Researcher: The target is the Methylobacterium sugar 3,4-ketoisomerase QdtA cupin domain-containing protein.

Target sequence: MIYREIIEGADLVPQVVHSDARGNLVSFEEFGNVPFCPKRVFVIMSDRPGQDRGGHANSCDELISVISGAVTIEIDNGRTRSSVRLDSFDEALWIRAGILIVLKDFAPGTALVVCASERYEDTRHFDRPRMIVKRLVCPA

Starting nanobody, numbered sequentially: QLQLVESGGGLVQAGGSLRLSCTASGSVLNMGWFRQGPGKEREFVAVIRWNTGRTYYVDSVKGRFTISRDNAKNTLYLQMNSLKSEDTAVYYCAAVGETNVREKYWGKGTRVTVSS

Here is the predicted structure of the unmutated complex.
Amino acid sequence: MIYREIIEGADLVPQVVHSDARGNLVSFEEFGNVPFCPKRVFVIMSDRPGQDRGGHANSCDELISVISGAVTIEIDNGRTRSSVRLDSFDEALWIRAGILIVLKDFAPGTALVVCASERYEDTRHFDRPRMIVKRLVCPA
Amino acid sequence: QLQLVESGGGLVQAGGSLRLSCTASGSVLNMGWFRQGPGKEREFVAVIRWNTGRTYYVDSVKGRFTISRDNAKNTLYLQMNSLKSEDTAVYYCAAVGETNVREKYWGKGTRVTVSS
């Protein structure tokens, strides 16, 4: 895969970052930067050190972008565990449905943007990894 | 339609060096190299991110291969040093579209043969 695979079901996806003297801009134009069709976007703002998030697997795909700060993401697909430090705008972490993640070690001032392939009300949570085979096709 | 054209393949003796090139006809988000050896599946070799220049390599080529780019020429390179017979493969240039990361482009490939 042209993305960077971390483990089966989790990839770093390249992101376009427009930079100038004022700073950086990352665009979610028609969600062309997302490898699936998102139904929901939400933001995680960390203002408390030592507070982990997650610890479950979701029934949907997610794309996790760090727009400020940094976070460590532990990933478990049921066969392999790994960890990645997400600290740059130019890569986002794509987690397939059924992958268990834990977000930890947030740097001060961290903000994450998360795109998800299901509405909140349609998303199931699992206590263990449950690899779900889905064909995510965005309408042309 | 984005097109990728590889060049630089050929026959080289073990321990030798070769440089592959790939020119893209339009804007790309990132580019990389894959290879397919005889009777094997296509495998990842290396990738470079355009924004940061960040690079990733498969372990078997670390320290021997260097991926780089020339933005003015819209060209990707793979410098292959200390070549081994197991590096024999068709090498493919690959790219992800700038506007849609689901759009993946492949070159036709260039053959590298490492003789002992």

Modeller: However plausible they seem, all structures and binding effects here are computed predictions, not measurements.

Researcher: What does the replacement R102F do in the first trial?

Modeller: Predicted affinity falls. Arginine hydrogen-bonds to the backbone of target Val34 and rests against Pro35 and Cys138. Phenylalanine's side chain cannot make that bond, which may matter, but its placement is uncertain.

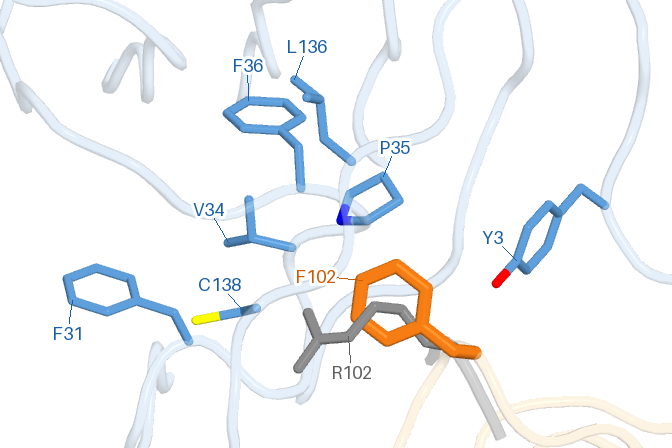
R102F, with the old side chain gray, the new one orange and target residues blue, including Val34, Pro35 and Cys138. Dashes in these pictures mark polar contacts in a single prediction; a bond that most other predictions lack is treated as absent in the text.

Researcher: What about N30L?

Modeller: Predicted binding is essentially unchanged, so the start remains the running best. Either side chain lies against target Pro14. Binder Arg49 loses its hydrogen bond to the target's Leu12 backbone, with no evident net cost.

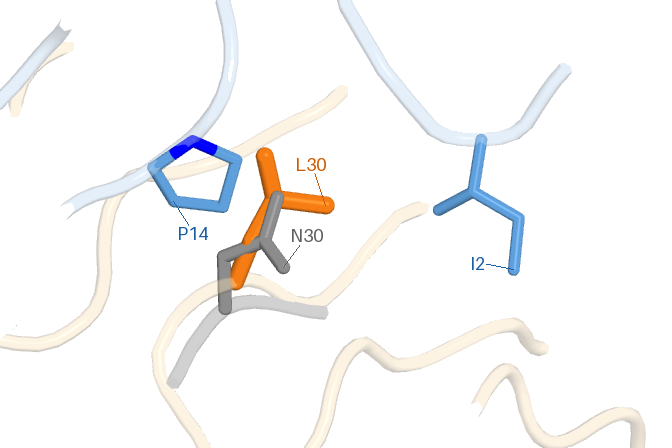
N30L beside target Ile2 and Pro14.

Researcher: And A95L?

Modeller: It is predicted to be harmful. Alanine only grazes target Ile2, and the leucine variant has no reliable pose. There may be too little room for a larger side chain.

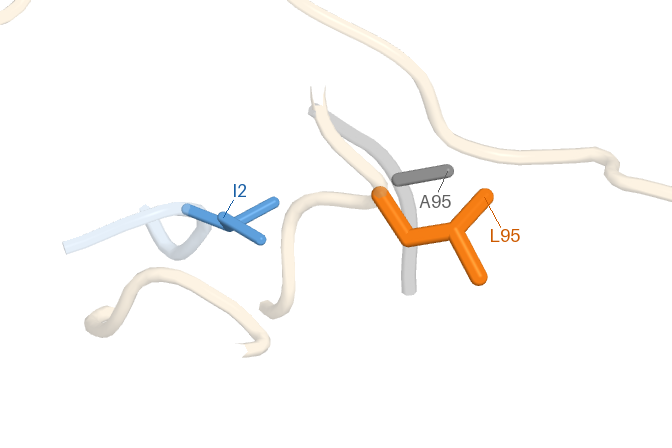
A95L, laid onto the earlier design's pose, near target Ile2.

Researcher: How does R49Y fare?

Modeller: Predicted affinity rises, making this the running best. Tyrosine keeps arginine's contact with target Pro14, gives up the bond to the Leu12 backbone, and meets Asp90 and Glu91, hydrogen-bonding to the latter. Binder Arg54 also gains a hydrogen bond to target Ser88 and contact with Asp90. A ring tipped with a hydroxyl seems to suit a spot between a proline and acidic side chains.

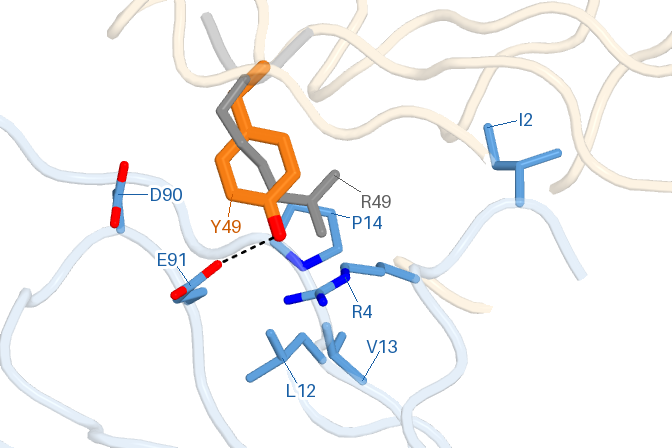
R49Y among target Leu12, Pro14, Asp90 and Glu91.

Researcher: With Tyr49 in place, what does R54Y do?

Modeller: The modelled interaction gets much weaker. Arginine forms salt bridges with target Asp90 and Glu91, besides its bond to Ser88. Tyrosine cannot be placed with confidence, but losing the positive charge at this acidic patch is a likely cause.

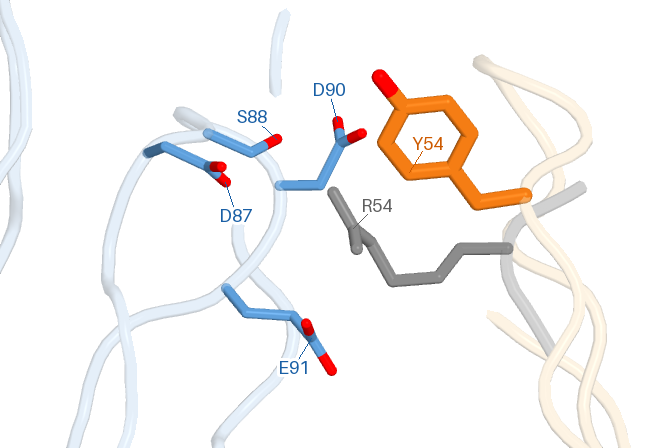
R54Y near target Ser88, Asp90 and Glu91.

Researcher: What comes of V47L?

Modeller: Predicted binding is improved, and Leu47 joins Tyr49 in the running best. Valine hardly reaches target Ile2, whereas leucine sits against Arg4. Its extra length probably fills space that valine leaves open.

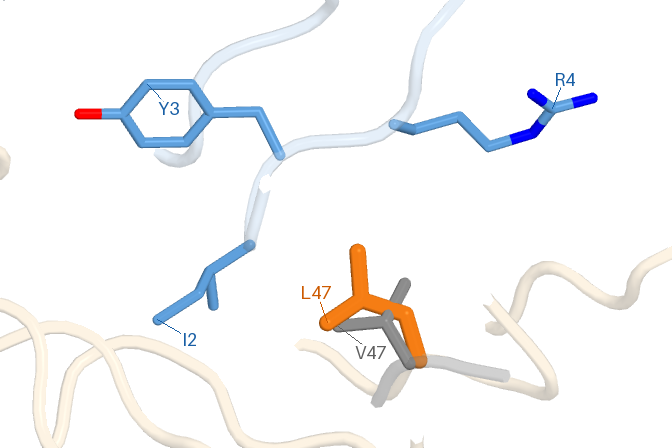
V47L beside target Ile2, Tyr3 and Arg4.

Researcher: And G32Y in the binder?

Modeller: It is far inferior by the score. Glycine has no stable target contact, and tyrosine reaches target Ile2, while binder Val96 gains contact with target Pro14. However, binder Asn30 loses a hydrogen bond to the Ile2 backbone, and binder Phe34 and Tyr49 part from target Met1 and Pro14, respectively. The added ring appears to displace its neighbours.

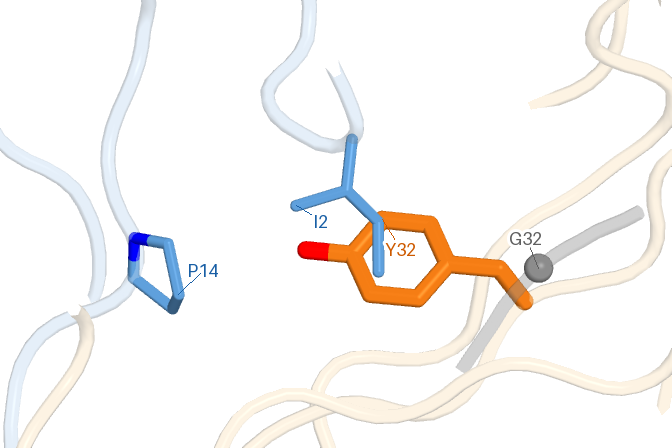
G32Y near target Ile2 and Pro14.

Researcher: What happens with T52H?

Modeller: Predicted affinity falls sharply. Histidine still touches target Asp90 but lacks threonine's hydrogen bond to it. Binder Asn30 also loses its bond to target Ile2, and binder Arg54 its packing against target Glu91. A short hydroxyl side chain may fit this carboxylate better than a ring can.

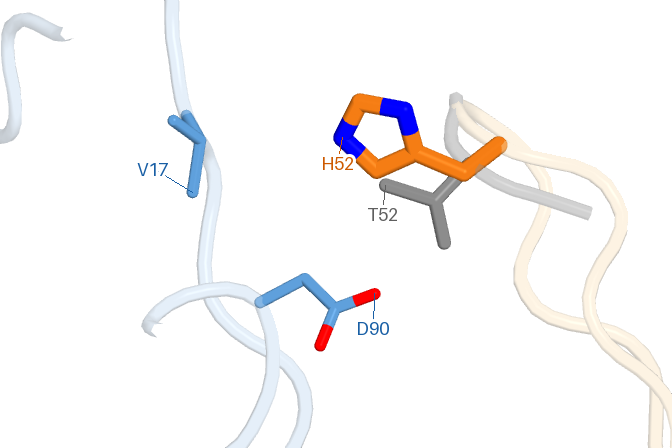
T52H with target Val17 and Asp90.

Researcher: How about V101Y?

Modeller: Predicted binding is greatly reduced. Valine nestles among target Val13, Asn33, Val34 and Pro35, while its backbone hydrogen-bonds to target Tyr3 and Gly32. The variant's pose is unreliable, but tyrosine is plausibly too large to fit there with those bonds intact.

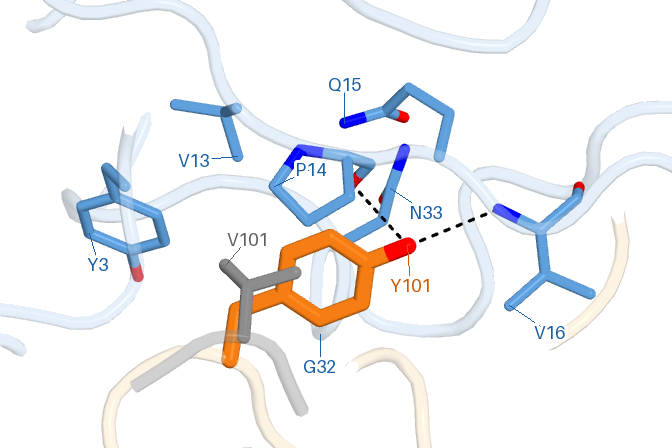
V101Y among target Tyr3, Val13, Gly32 and Asn33.

Researcher: What does the R54T trial show?

Modeller: The replacement is predicted to be harmful. Threonine makes no lasting target contact, so arginine's salt bridges and hydrogen bond disappear. Binder Leu47 leaves target Arg4, and binder Tyr49 leaves target Pro14 and Asp90, though binder Val96 picks up Pro14. Together with R54Y, this suggests a need for both reach and positive charge.

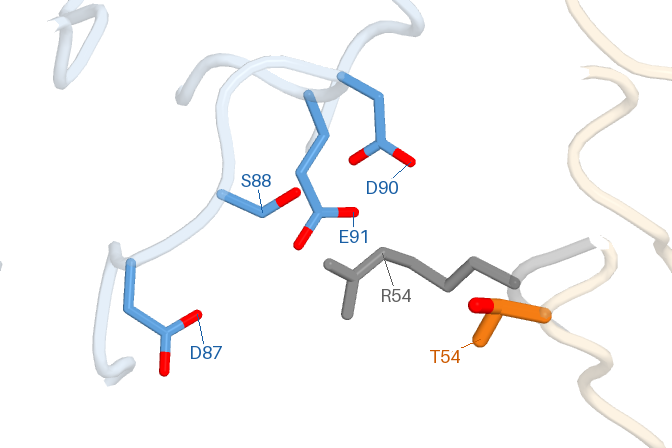
R54T near target Ser88, Asp90 and Glu91.

Researcher: What about N30A?

Modeller: The modelled interaction gets stronger, and the running best becomes N30A/V47L/R49Y. Alanine keeps the contact with target Pro14 but drops asparagine's hydrogen bond to the Ile2 backbone. The contacts alone do not explain the gain.

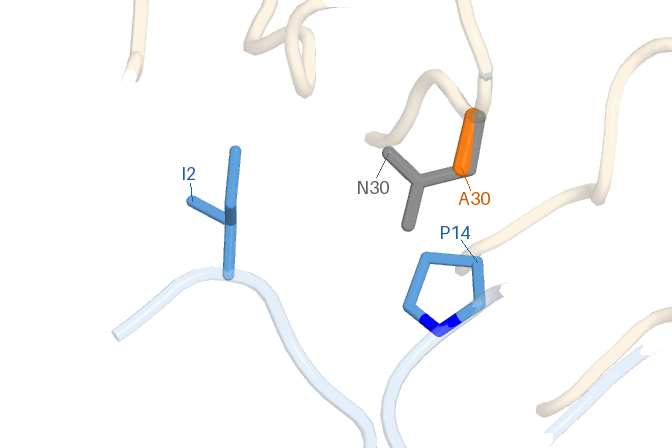
N30A beside target Ile2 and Pro14.

Researcher: How does V96W fare?

Modeller: It is predicted to be very harmful. Valine lies against target Ile2 and Tyr3. No dependable pose emerges with tryptophan, whose double ring may crowd that end of the target chain.

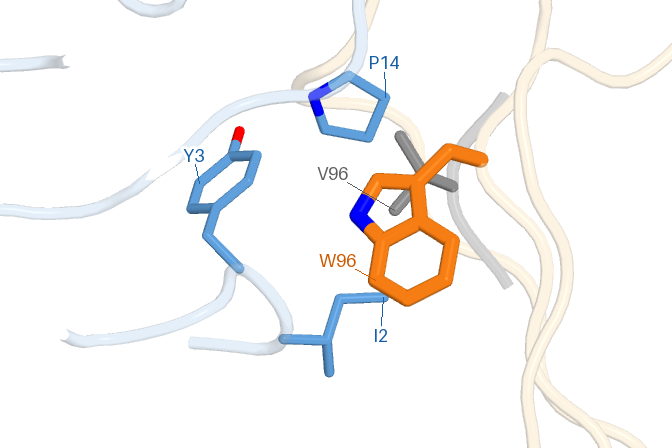
V96W near target Ile2, Tyr3 and Pro14.

Researcher: And L47A?

Modeller: It is inferior by the score. In the running best, leucine only brushes target Ile2, Tyr3 and Arg4, and alanine brushes just Ile2. Binder Phe44 loses target Arg4, while binder Lys104 and Trp106 lose target Ile2, with the lysine meeting target Met1 instead. Leucine may therefore matter mainly by supporting the surrounding packing.

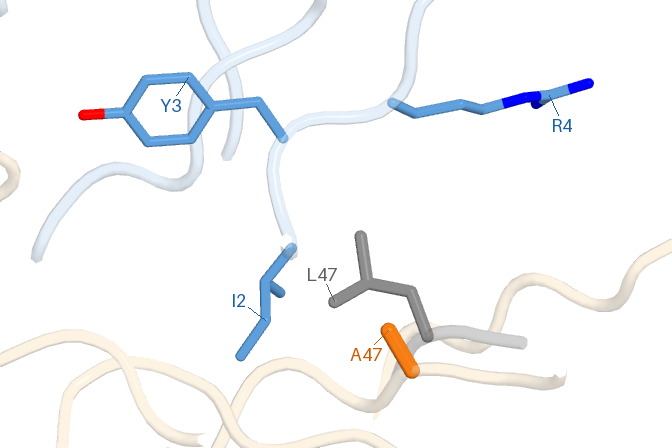
L47A beside target Ile2, Tyr3 and Arg4.

Researcher: What does L47W do at the same position?

Modeller: Predicted affinity falls steeply. Tryptophan makes fuller contact with target Ile2, but binder Phe44 loses target Arg4. Target Glu91 also loses its packing with binder Arg54 and its hydrogen bond to binder Tyr56. Valine and alanine seem too small here, and tryptophan too large.

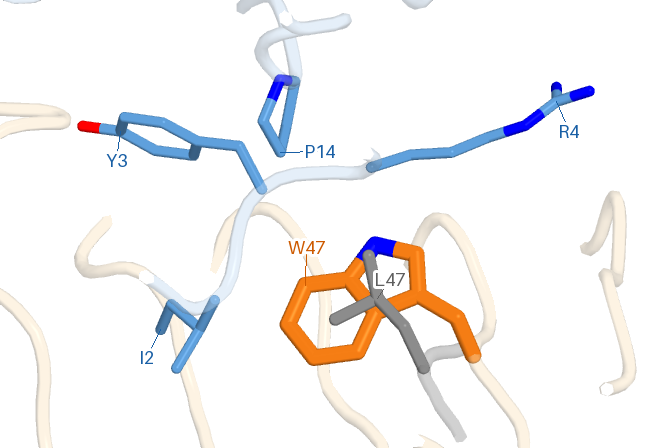
L47W with target Ile2, Tyr3, Arg4 and Pro14.

Researcher: What happens with L29Y?

Modeller: The modelled interaction gets far weaker. Leucine lies along target Pro14, Gln15 and Val16. Tyrosine misses Gln15, and binder Phe44 again parts from target Arg4. A flat ring may follow this stretch less closely than a branched aliphatic side chain.

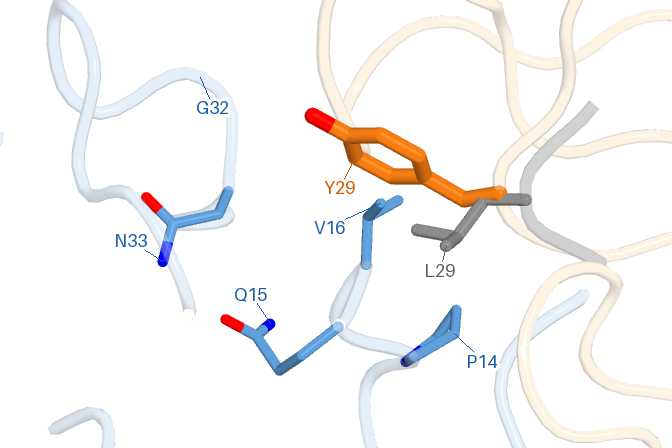
L29Y near target Pro14, Gln15 and Val16.

Researcher: How about R102L?

Modeller: Predicted binding is reduced. Leucine retains contact with target Pro35 but loses Cys138 and the hydrogen bond to the Val34 backbone, and binder Phe44 loses target Arg4. Both hydrophobic replacements fare worse than arginine, suggesting that a long hydrogen-bond donor suits this loop.

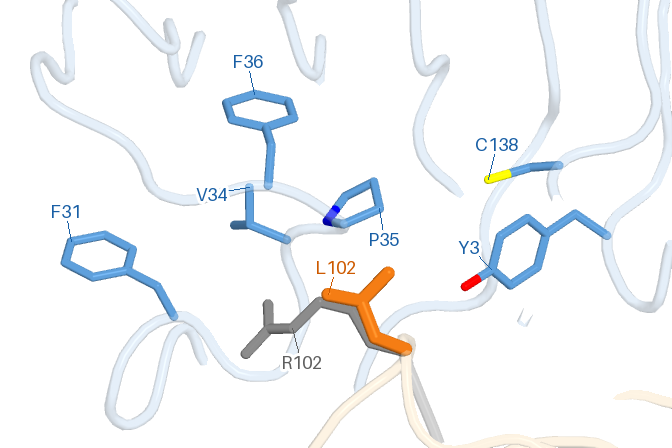
R102L beside target Val34, Pro35 and Cys138.

Researcher: Which design is best overall?

Modeller: N30A/V47L/R49Y is far superior to the start by the score, and its interface is predicted with confidence.

Its sequence: QLQLVESGGGLVQAGGSLRLSCTASGSVLAMGWFRQGPGKEREFVALIYWNTGRTYYVDSVKGRFTISRDNAKNTLYLQMNSLKSEDTAVYYCAAVGETNVREKYWGKGTRVTVSS

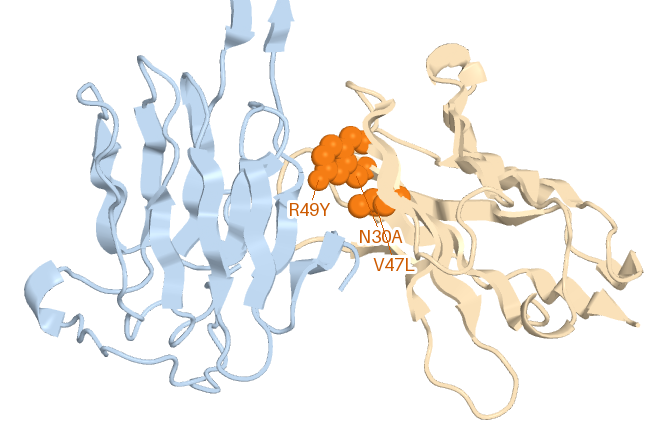
The whole final complex, with the target pale blue, the binder pale orange and the N30A/V47L/R49Y side chains as orange spheres.

Researcher: What does this target want from a binder?

Modeller: At the target's acidic Asp90 and Glu91, the predictions favor positive charge and hydroxyl groups: binder Arg54 for salt bridges, with Thr52 and Tyr49 for hydrogen bonds. Binder Tyr56 bonds there too, though no trial varies it.

Around target Ile2 to Arg4 and Pro14 to Val16, they favor modest aliphatic side chains, namely binder Leu29, Ala30, Leu47 and Val96. Binder Phe34, Phe44, Ala94, Lys104 and Trp106 add untested contacts with the start of the target chain. At the target loop from Gly32 to Pro35, they favor the binder's compact Val101 and its hydrogen-bond donor Arg102.

They argue against replacing binder Arg54 or Arg102, shrinking Leu47, enlarging binder Gly32 or Ala95, or putting aromatic rings at positions 29, 47, 52, 96 or 101. The only added ring predicted to be helpful is Tyr49, which both packs against the target and hydrogen-bonds to it.